Interviewer: The target is a double-stranded DNA-binding domain-containing protein from Sarcocystidae, possibly just one domain: MQPEEFAAAARGGFGGDAEKAKAAEAQEAMRQQMEEQRRIMLRAVLTPEAQERLHRIQLVKADKAREVETLILQSAQRGRIADKVDEATLIELLQQTSAATAAKNQPKVTVRLGL

The starting design is an antibody Fv: VH: EVQLQQSGPELVKPGASVKMSCKASGYTFTSSDLHWVKQKPGQGLEWIGYINAKSGDTKYNEKFKGKATLTSDKSSSTAYMELSSLTSEDSAVYYCARIPLFSYWGQGTLVTVSA VL: DIVMTQSPATLSVTPGDRVSLSCRASQSIGNVLHWYRQKSHESPRLLIKYANLLQSGIPSRFSGSGSGSDFTLSINSVEPEDVGVYYCQNDWNDPYTFGSGTKLEIK

In silico complex, binder last:
């Protein structure tokens, strides 16, 4: 038994740890590729003004932005959007996916920093 | 505020035609499809079709081809449905709706076909 | 045409009960299924998009589940204002058919 093979057997799967690390790297690379494809598709179905609005919302309400992005992509892939999503339409979708929270939620300038 | 204001109730004779309207306000009329839905008294919802408010393109439930005609007028932000060759089976409330991307329904137009 | 079958036709419950409304499509529609509620003398209201996306303004006691051909709308503690008729809608292929509805009543 080679020293490296013995060490792997002794640790209960040194080769298994390396294969888990490779699998994790492959999953992360696939995840990054899917995120890039999603960004490309969003750019194709949103007007520039809508893209800028959505980016600002991502900074403060990432979960809400993600939900609306998914809704837009699903609808566009099925041909259910009449035209590119403009800023006005994006604002309507944001209102439909949020209970009482306004899309214009901005940090208050006079509020304490313990935000 | 998004509103879909439908025309008033119609009492019509068998064999006649009726044209009802759905006036949109509070959003960009050309940004989404408008759907039409039939509901007979005490019964469920039946999808008639939709019109793409930008292109004027229509899609119909086959059951309503030759019965319903969908049109729109961008300049007045108004969609129309005409029902032809009316029978008692056409007596119903008819809704226009911005669905499912949004959750806006008109108040309905009651059509009563009576000999 | 895709036939949407809802059951039960009528459901009579006591406030606080957990209820489940069934919707079955005659073929797979993925997750492209929407739920509406219609209260007496009102237009329908969208509750849930794409099987499980709860709409803003709808109480969190409502939830949706399922995919393919079997879908469920759940209310984990029914309140009196939940009375009405619940419809599912196929949005996968035209005609975009609705189910026959489930009427929810309070005993």
């Amino acid at each position: 038994m080679q020293p490296e093979e013995f060490a792997a057997a002794a640790r209960g799967g040194f080769g298994g740890d390396a294969e888990k690390a490779k699998a994790a790297e492959a999953q992360e690379a696939m995840r990054q590729q899917m995120e890039e494809q999603r960004r490309i598709m969003l750019r194709a179905v949103l007007t520039p003004e809508a893209q800028e609005r959505l980016h600002r919302i991502q900074l403060v309400k990432a979960d809400k932005a993600r939900e609306v992005e998914t809704l837009i992509l699903q609808s566009a892939q099925r041909g259910r959007i009449a035209d590119k999503v403009d800023e006005a339409t994006l604002i309507e979708l944001l209102q439909q996916t949020s209970a009482a929270t306004a899309a214009k939620n901005q940090p208050k300038v006079t509020v304490r920093l313990g935000l | 505020e998004v509103q879909l204001q439908q025309s008033g109730p119609e009492l019509v004779k068998p064999g006649a035609s009726v044209k009802m309207s759905c006036k949109a306000s509070g959003y960009t009329f050309t940004s989404s499809d408008l759907h039409w839905v039939k509901q007979k008294p005490g019964q469920g919802l039946e999808w008639i079709g939709y019109i793409n408010a930008k292109s004027g393109d229509t899609k119909y439930n086959e059951k309503f081809k030759g019965k319903a005609t969908l049109t729109s007028d961008k300049s007045s932000s108004t969609a129309y449905m005409e029902l032809s060759s009316l029978t008692s089976e056409d007596s119903a409330v008819y809704y226009c709706a911005r669905i499912p991307l949004f959750s806006y329904w008109g108040q309905g137009t009651l059509v009563t076909v009576s000999a | 045409d895709i036939v949407m079958t809802q059951s039960p036709a009528t459901l009579s419950v006591t406030p606080g009960d957990r209820v489940s409304l069934s919707c079955r499509a005659s073929q797979s529609i993925g997750n492209v299924l929407h739920w509406y509620r219609q209260k007496s003398h009102e237009s329908p209201r969208l509750l849930i998009k794409y099987a499980n996306l709860l709409q803003s303004g709808i109480p969190s006691r409502f939830s949706g589940s399922g995919s393919g051909s079997d879908f469920t709308l759940s209310i984990n503690s029914v309140e009196p204002e939940d009375v009405g008729v619940y419809y599912c809608q196929n949005d996968w292929n035209d005609p975009y058919t609705f189910g026959s509805g489930t009427k929810l009543e309070i005993k």

How does it sit?

Designer: Across two helical stretches and the loop between them. VH Leu101 and VL Tyr50 rest against target Leu71, VL Asp91 forms salt bridges with target Arg78 and Arg80, and VH Lys54 and VH Arg98 pair with target Asp83 and Glu92. All structures and outcomes here are predictions, with no measured affinities behind them.

Numbering is sequential along each chain, and residues without VH or VL belong to the target. Each round is compared with the template, the best design so far.

Interviewer: The first round combines VH p.Ser32Gly, VL p.Tyr50Leu and VL p.Ser56Asn. What do the original residues touch, and what happens?

Designer: VH Ser32 grazes Ala82, VL Tyr50 contacts Leu71, Gln74 and Ser75, and VL Ser56 bonds backbone to backbone with Gln96. The variant is expected to be a weaker binder, with no reliable pose. Leucine cannot make tyrosine's hydrogen bond to Ser75, which may contribute.

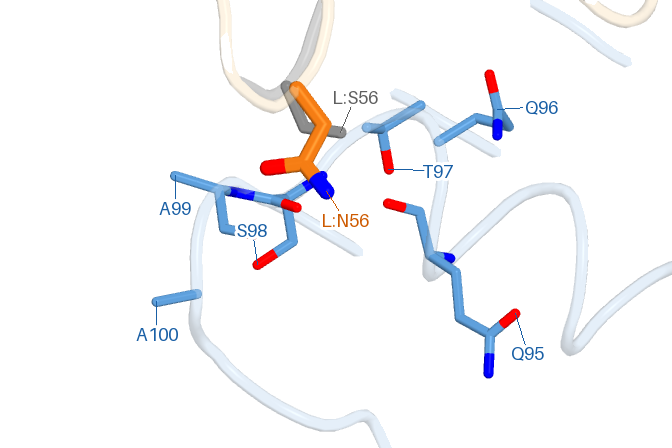
VL p.Ser56Asn overlaid on the template pose near Gln96, with the old side chain gray, the new orange and target residues blue. Each close-up shows one of several predicted models, with close polar atoms joined by dashes; the description keeps to bonds found in a majority of the models.

Interviewer: What about VH p.His35Tyr, VL p.Lys49Phe and VL p.Ser56Gln?

Designer: VH His35 brushes Arg80, framework residue VL Lys49 lies against Leu71, and VL Ser56 holds Gln96. The prediction is a weaker binder. Its placement is too uncertain to show why.

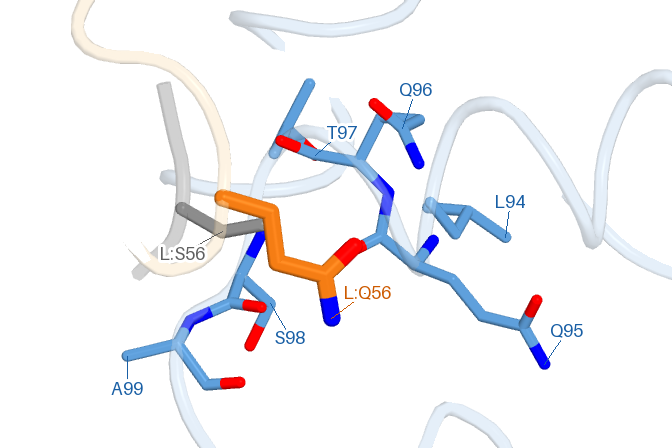
VL p.Ser56Gln overlaid on the template pose near Gln96.

Interviewer: And VH p.Ser31Gln, VH p.Tyr104Leu and VL p.Asp91Glu?

Designer: VH Ser31 skims Ala82 and Thr89, VH Tyr104 hydrogen-bonds to Gln96, and VL Asp91 pairs with both arginines. Expected binding is about unchanged. VH Gln31 bonds to Thr89 and the backbone of Lys84 and Asp86, but VH Leu104 loses contact and VL Glu91 keeps only the Arg80 salt bridge. Gains and losses may cancel.

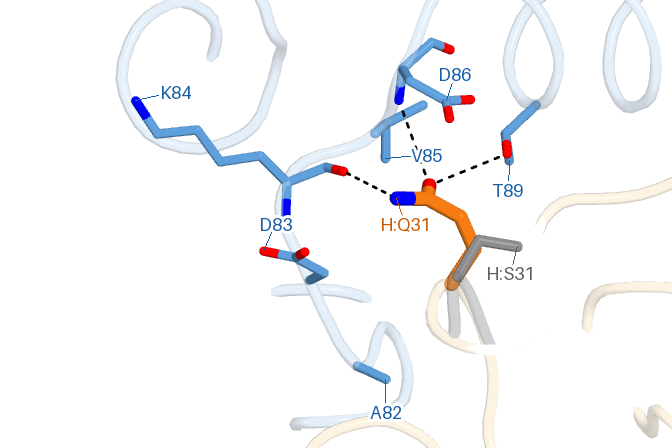
VH p.Ser31Gln near Asp86 and Thr89, with the template overlaid on the new pose.

Interviewer: Suppose VH p.Tyr104Leu comes with VH p.Ser31His and VH p.Phe102Met.

Designer: Besides the Gln96 bond and VH Ser31's light contacts, that alters VH Phe102, which leans on Glu92 and Leu93. This one is expected to bind more weakly and has no dependable pose. Removing two aromatic rings from one helix face may be too much.

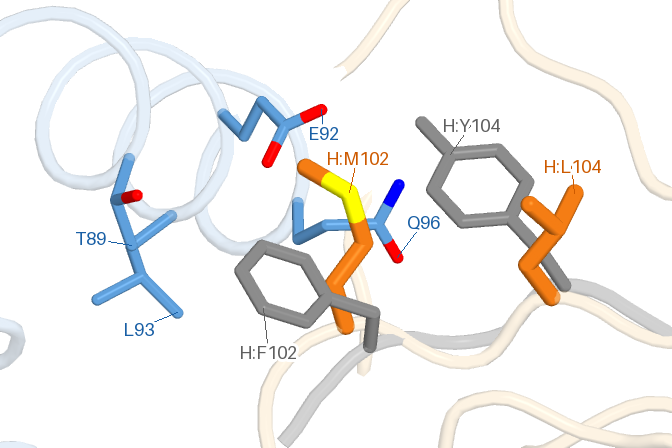
VH p.Phe102Met and VH p.Tyr104Leu overlaid on the template pose near Glu92, Leu93 and Gln96.

Interviewer: How about VH p.Ser31Asn with VL p.Asp91Tyr?

Designer: VH Ser31 has little contact, while VL Asp91 engages Arg78 and Arg80. A weaker binder is expected, without a settled pose. Losing the negative charge beside two arginines is a plausible cause.

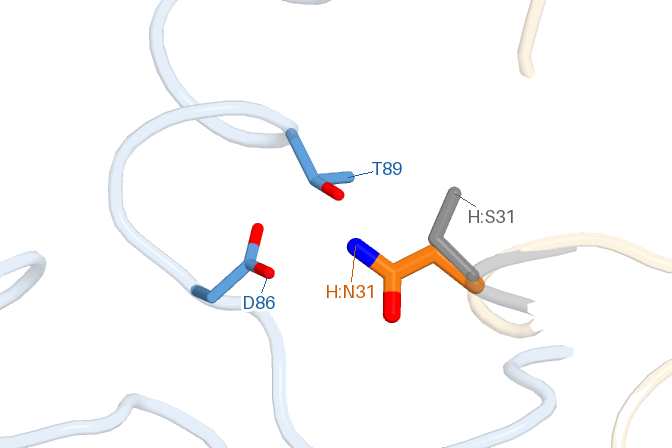
VH p.Ser31Asn overlaid on the template pose near Asp86 and Thr89.

Interviewer: Next, VH p.Ser32Tyr with VH p.Pro100Ile?

Designer: VH Ser32 just reaches Ala82, and VH Pro100 just reaches Arg80. The pair is predicted to weaken binding. With no trustworthy pose, contacts offer no explanation.

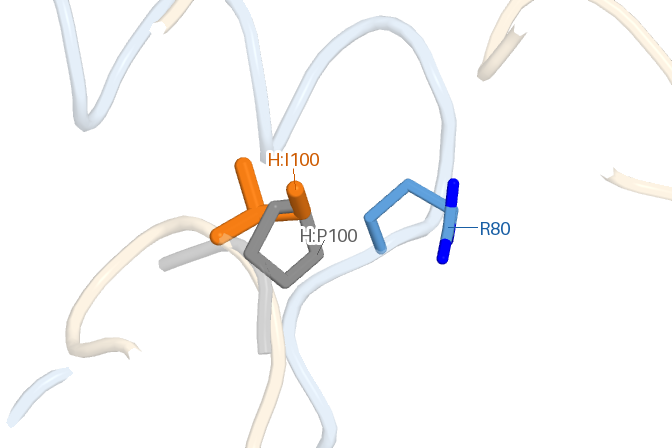
VH p.Pro100Ile overlaid on the template pose near Arg80.

Interviewer: What if VH p.Pro100Ile joins VH p.Asp33Leu and VL p.Tyr96Ile?

Designer: VH Pro100 and VL Tyr96 both touch Arg80, the proline only lightly, and VH Asp33 grazes Arg80 and Ala82. The result is expected to be a much stronger binder and becomes the template. All three new side chains press against Arg80, with VH Leu33 also covering Ala82. VH Asn52 gains a bond to Ala82's backbone, and VL Asn31 one to Gln74. Nonpolar groups probably suit the arginine's hydrocarbon stem, though no single swap can take the credit.

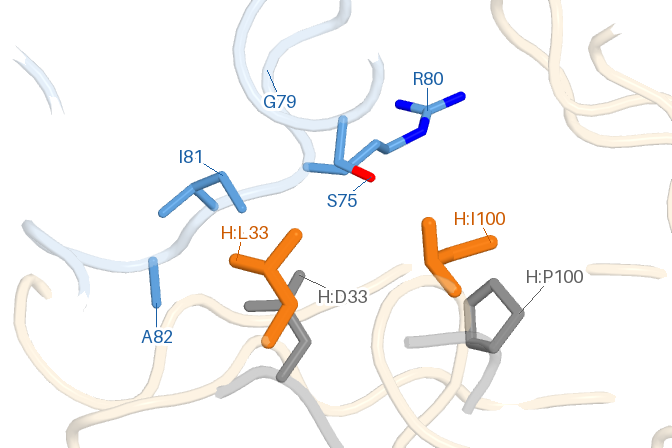
VH p.Asp33Leu and VH p.Pro100Ile beside Arg80, Ile81 and Ala82.

Interviewer: From there, VH p.Ser32Tyr, VH p.Phe102Leu and VL p.Asn52Ser?

Designer: VH Ser32 skims Ala82, VH Phe102 rests on Thr89, Glu92 and Leu93, and VL Asn52 has no lasting contact. Predicted binding weakens. VH Tyr32 bonds to Thr89, but VH Leu102 and VL Ser52 touch nothing steadily, and the VL Asp91 bridge to Arg78 goes. The losses may outweigh the new bond.

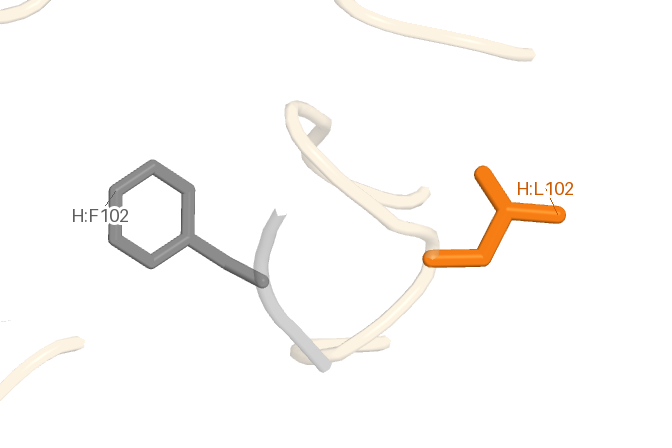
VH p.Phe102Leu, with the template overlaid on the new pose and no target residue close enough to draw.

Interviewer: And VH p.Ser32Tyr with VH p.Leu34Met?

Designer: VH Ser32 again grazes Ala82, and VH Leu34 has no steady contact. This too is expected to be a weaker binder. The tyrosine reaches Thr89 and the methionine stays off the target, while the recently gained bonds to Ala82 and Gln74 disappear. The interface may be rearranging unfavorably.

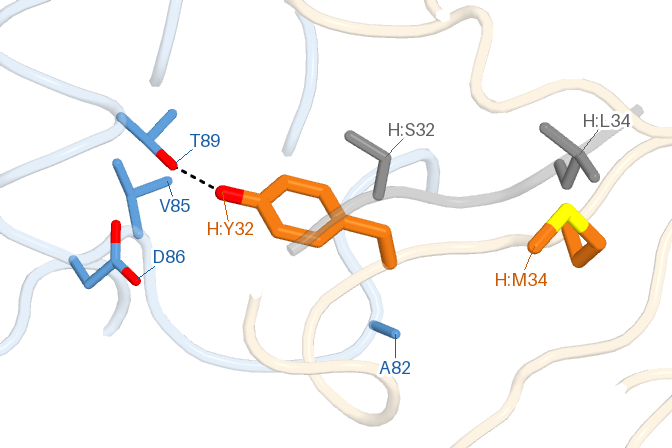
VH p.Ser32Tyr and VH p.Leu34Met near Ala82 and Thr89.

Interviewer: What of VH p.Ser31Arg, VH p.Leu33Ala and VL p.Tyr50Ala?

Designer: VH Ser31 has only glancing contacts, VH Leu33 covers Arg80 and Ala82, and VL Tyr50 spans Leu71, Gln74, Ser75 and Arg78. Expect a much weaker binder. The pose moves, and although VH Arg31 bridges to Asp86, both alanines scarcely reach the target. One salt bridge probably cannot replace so much packing.

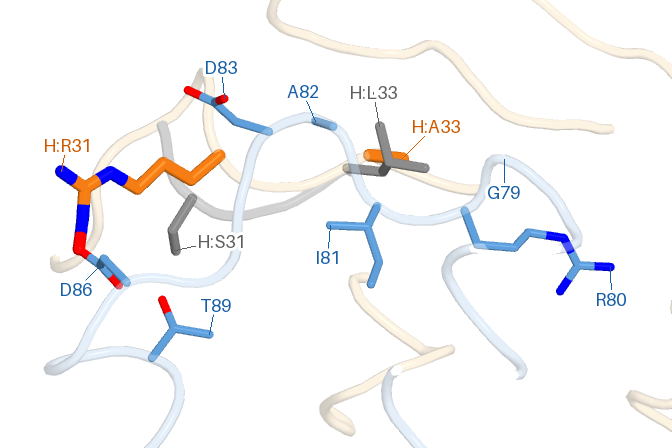
VH p.Ser31Arg and VH p.Leu33Ala near Arg80, Ala82 and Asp86.

Interviewer: Now VH p.Ser32Tyr with VH p.Ile99Gly?

Designer: VH Ser32 brushes Ala82, and VH Ile99 makes no stable contact. This pair is expected to give a stronger binder, and both swaps enter the template. VH Tyr32 bonds to and rests on Thr89, VH Ser31 bonds to Asp86, and VH Ile100 moves from Arg80 to Ile81. VH Gly99 stays off the target. Since the tyrosine's earlier combinations fared worse, glycine may give it room or let CDR-H3 adjust.

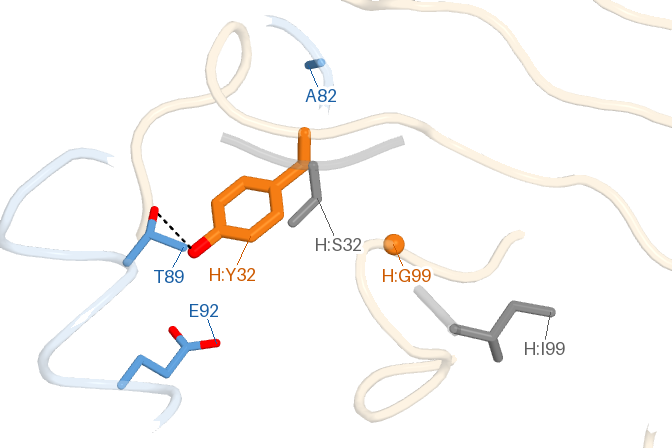
VH p.Ser32Tyr and VH p.Ile99Gly near Ala82, Thr89 and Glu92.

Interviewer: Then VH p.Thr30Ile, VH p.Tyr50Asp and VL p.Asn31Arg?

Designer: VH Thr30 skims Ala82, VH Tyr50 skims Gly79 and Arg80, and VL Asn31 bonds to Gln74. A weaker binder is the prediction. VH Ile30 adds little, and the other two lose contact. The missing Gln74 bond may matter, as may repulsion from VH Lys59, now close to Arg80.

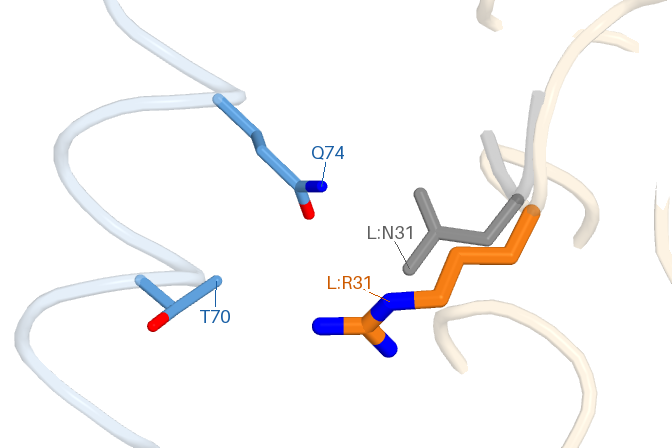
VL p.Asn31Arg near Thr70 and Gln74.

Interviewer: How do VH p.Tyr32Met and VH p.Leu33Ala fare?

Designer: VH Tyr32 holds Thr89, and VH Leu33 covers Arg80 and Ala82. The variant is expected to be a far weaker binder. In a shifted pose, VH Ala33 finds a backbone bond to Arg80, but the methionine makes only faint contact, and bonds to Thr89, Asp86 and Gln74 vanish. The original pair probably helps position the antibody.

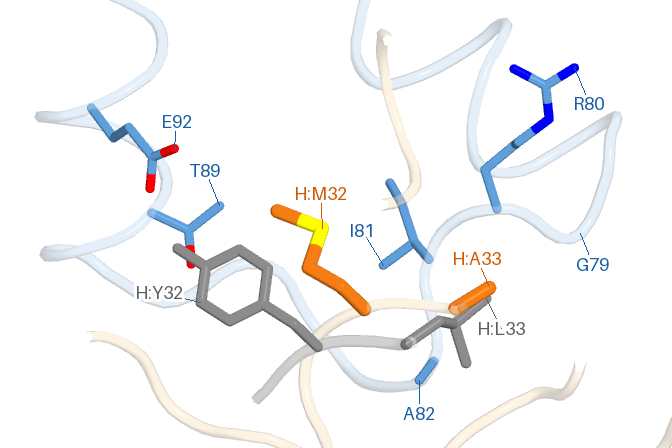
VH p.Tyr32Met and VH p.Leu33Ala near Arg80, Ala82 and Thr89.

Interviewer: And VL p.Asn52Ser with VL p.Leu53Lys?

Designer: VL Asn52 grazes Ala100, and VL Leu53 grazes Glu67. Predicted strength stays about level. The serine has no steady contact and the lysine bridges to Glu67, perhaps offset by lost bonds from VH Tyr104 to Gln96 and VL Lys49 to Thr97. The template stays.

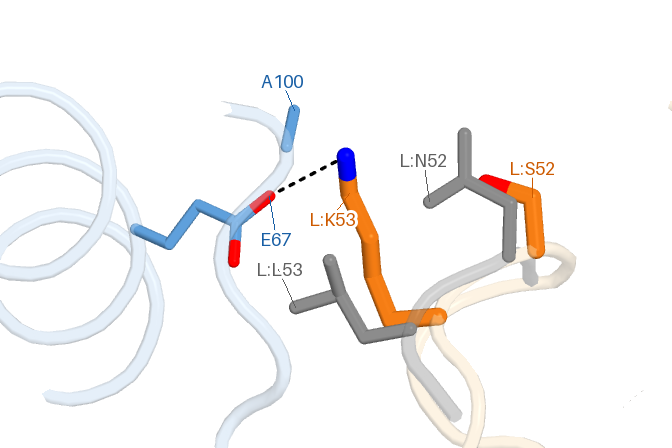
VL p.Asn52Ser and VL p.Leu53Lys near Glu67 and Ala100.

Interviewer: What about VH p.Leu34Met with VH p.Ile100Pro?

Designer: VH Leu34 is off the target, and VH Ile100 sits against Ile81. Together they are expected to make a much weaker binder. The methionine still has no contact, the proline meets Ser75 and Arg80 instead, and both VH Leu101 and VL Lys49 leave Leu71. Proline may constrain CDR-H3 poorly, though the methionine could contribute.

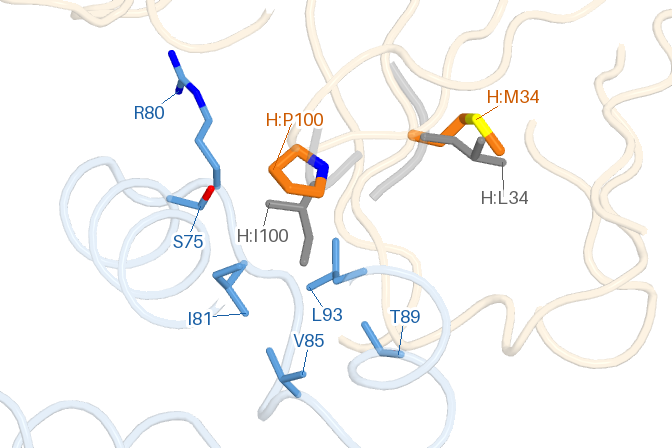
VH p.Leu34Met and VH p.Ile100Pro near Ser75, Arg80 and Ile81.

Interviewer: Next, VH p.Asn52Leu and VL p.Ser56Asp?

Designer: VH Asn52 touches Ala82 and bonds to its backbone, while VL Ser56 contacts Gln96. Binding is predicted to be far weaker. The aspartate keeps the Gln96 backbone bond and also touches Gln95. The leucine still meets Ala82 but cannot hydrogen-bond through its side chain. That loss is a suspect, though burying the aspartate's charge could also cost.

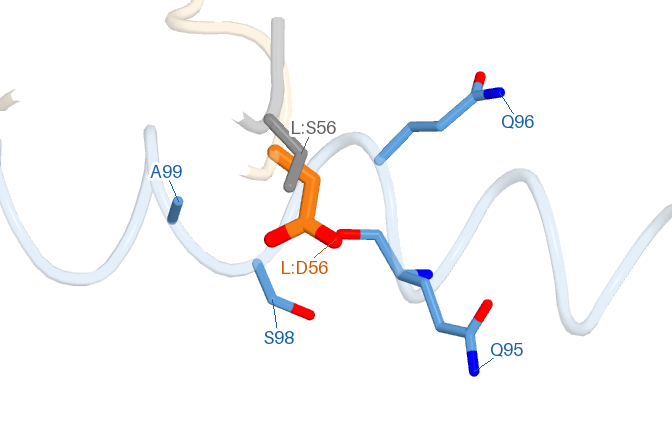
VL p.Ser56Asp near Gln95 and Gln96.

Interviewer: And VH p.Phe102Leu with VL p.Asn93Gly?

Designer: In this template VH Phe102 has no steady contact, and VL Asn93 bonds to Arg80 through its own backbone. An about equally strong binder is expected, so neither swap is kept. The leucine remains off the target, the glycine only brushes Arg80, and VH Ser103 loses its Gln96 bond. New packing of VH Ile100 against Arg80 may compensate.

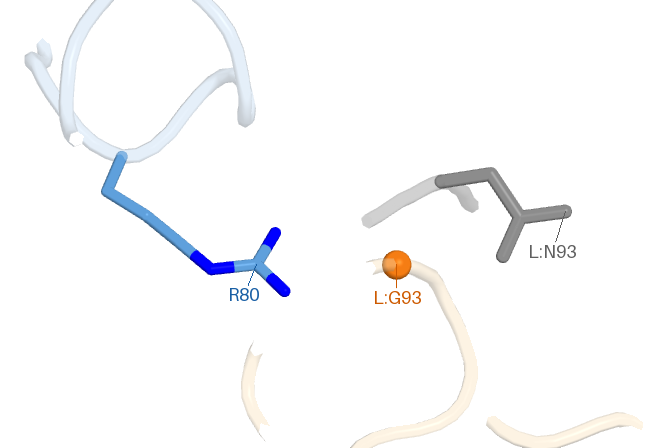
VL p.Asn93Gly beside Arg80.

Interviewer: What about VH p.Leu33Tyr, VL p.Val32Asn and VL p.Asp91Thr?

Designer: VH Leu33 covers Arg80 and Ala82, VL Val32 skims Gln74 and Arg78, and VL Asp91 pairs with Arg80. A far weaker binder is expected, and no convincing pose emerges. Tyrosine may crowd the loop, and threonine cannot form the salt bridge.

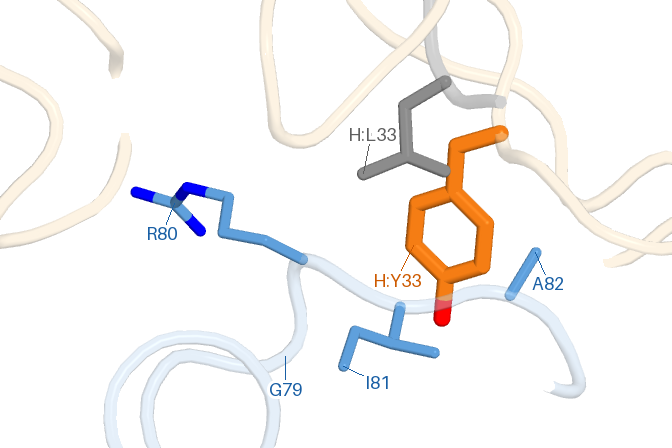
VH p.Leu33Tyr near Arg80 and Ala82.

Interviewer: Which design comes out best overall?

Designer: The template carrying VH p.Ser32Tyr, VH p.Asp33Leu, VH p.Ile99Gly, VH p.Pro100Ile and VL p.Tyr96Ile. It is expected to be a much stronger binder than the start, with moderate confidence in its interface.

Its sequences are: VH: EVQLQQSGPELVKPGASVKMSCKASGYTFTSYLLHWVKQKPGQGLEWIGYINAKSGDTKYNEKFKGKATLTSDKSSSTAYMELSSLTSEDSAVYYCARGILFSYWGQGTLVTVSA VL: DIVMTQSPATLSVTPGDRVSLSCRASQSIGNVLHWYRQKSHESPRLLIKYANLLQSGIPSRFSGSGSGSDFTLSINSVEPEDVGVYYCQNDWNDPITFGSGTKLEIK

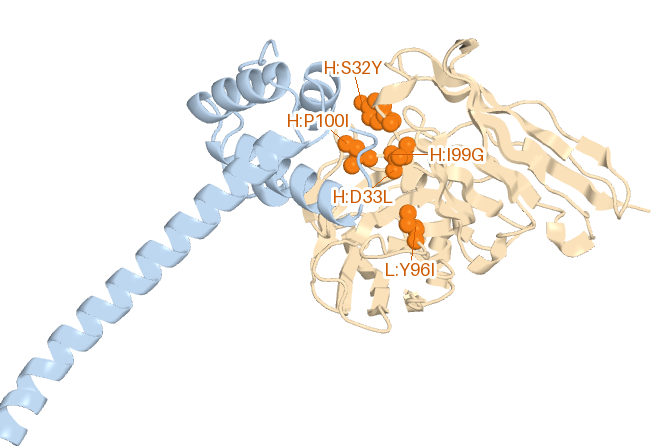
The final complex, target pale blue and binder pale orange, with side chains that differ from the start as orange spheres.

Interviewer: So what does this target want from a binder?

Designer: The predictions favor aliphatic side chains against the loop from Arg80 to Ala82, supplied by VH Leu33, VH Ile100 and VL Ile96. Polar partners complete the grip, with VL Asp91 and VL Asp94 bridging to Arg80 and VH Asn52 bonding to Ala82's backbone. On the flanking helices they favor VL Tyr50 at Leu71 and Ser75, and VH Tyr32 at Thr89 when accompanied by VH Gly99.

They disfavor combinations that shrink or enlarge VH Leu33, restore VH Pro100, remove the acid at VL position 91, or replace VH Asn52 or VL Tyr50. Because the swaps come in groups, these individual preferences are inferences. Extra salt bridges at the rim bring no predicted gain when established contacts are lost alongside them.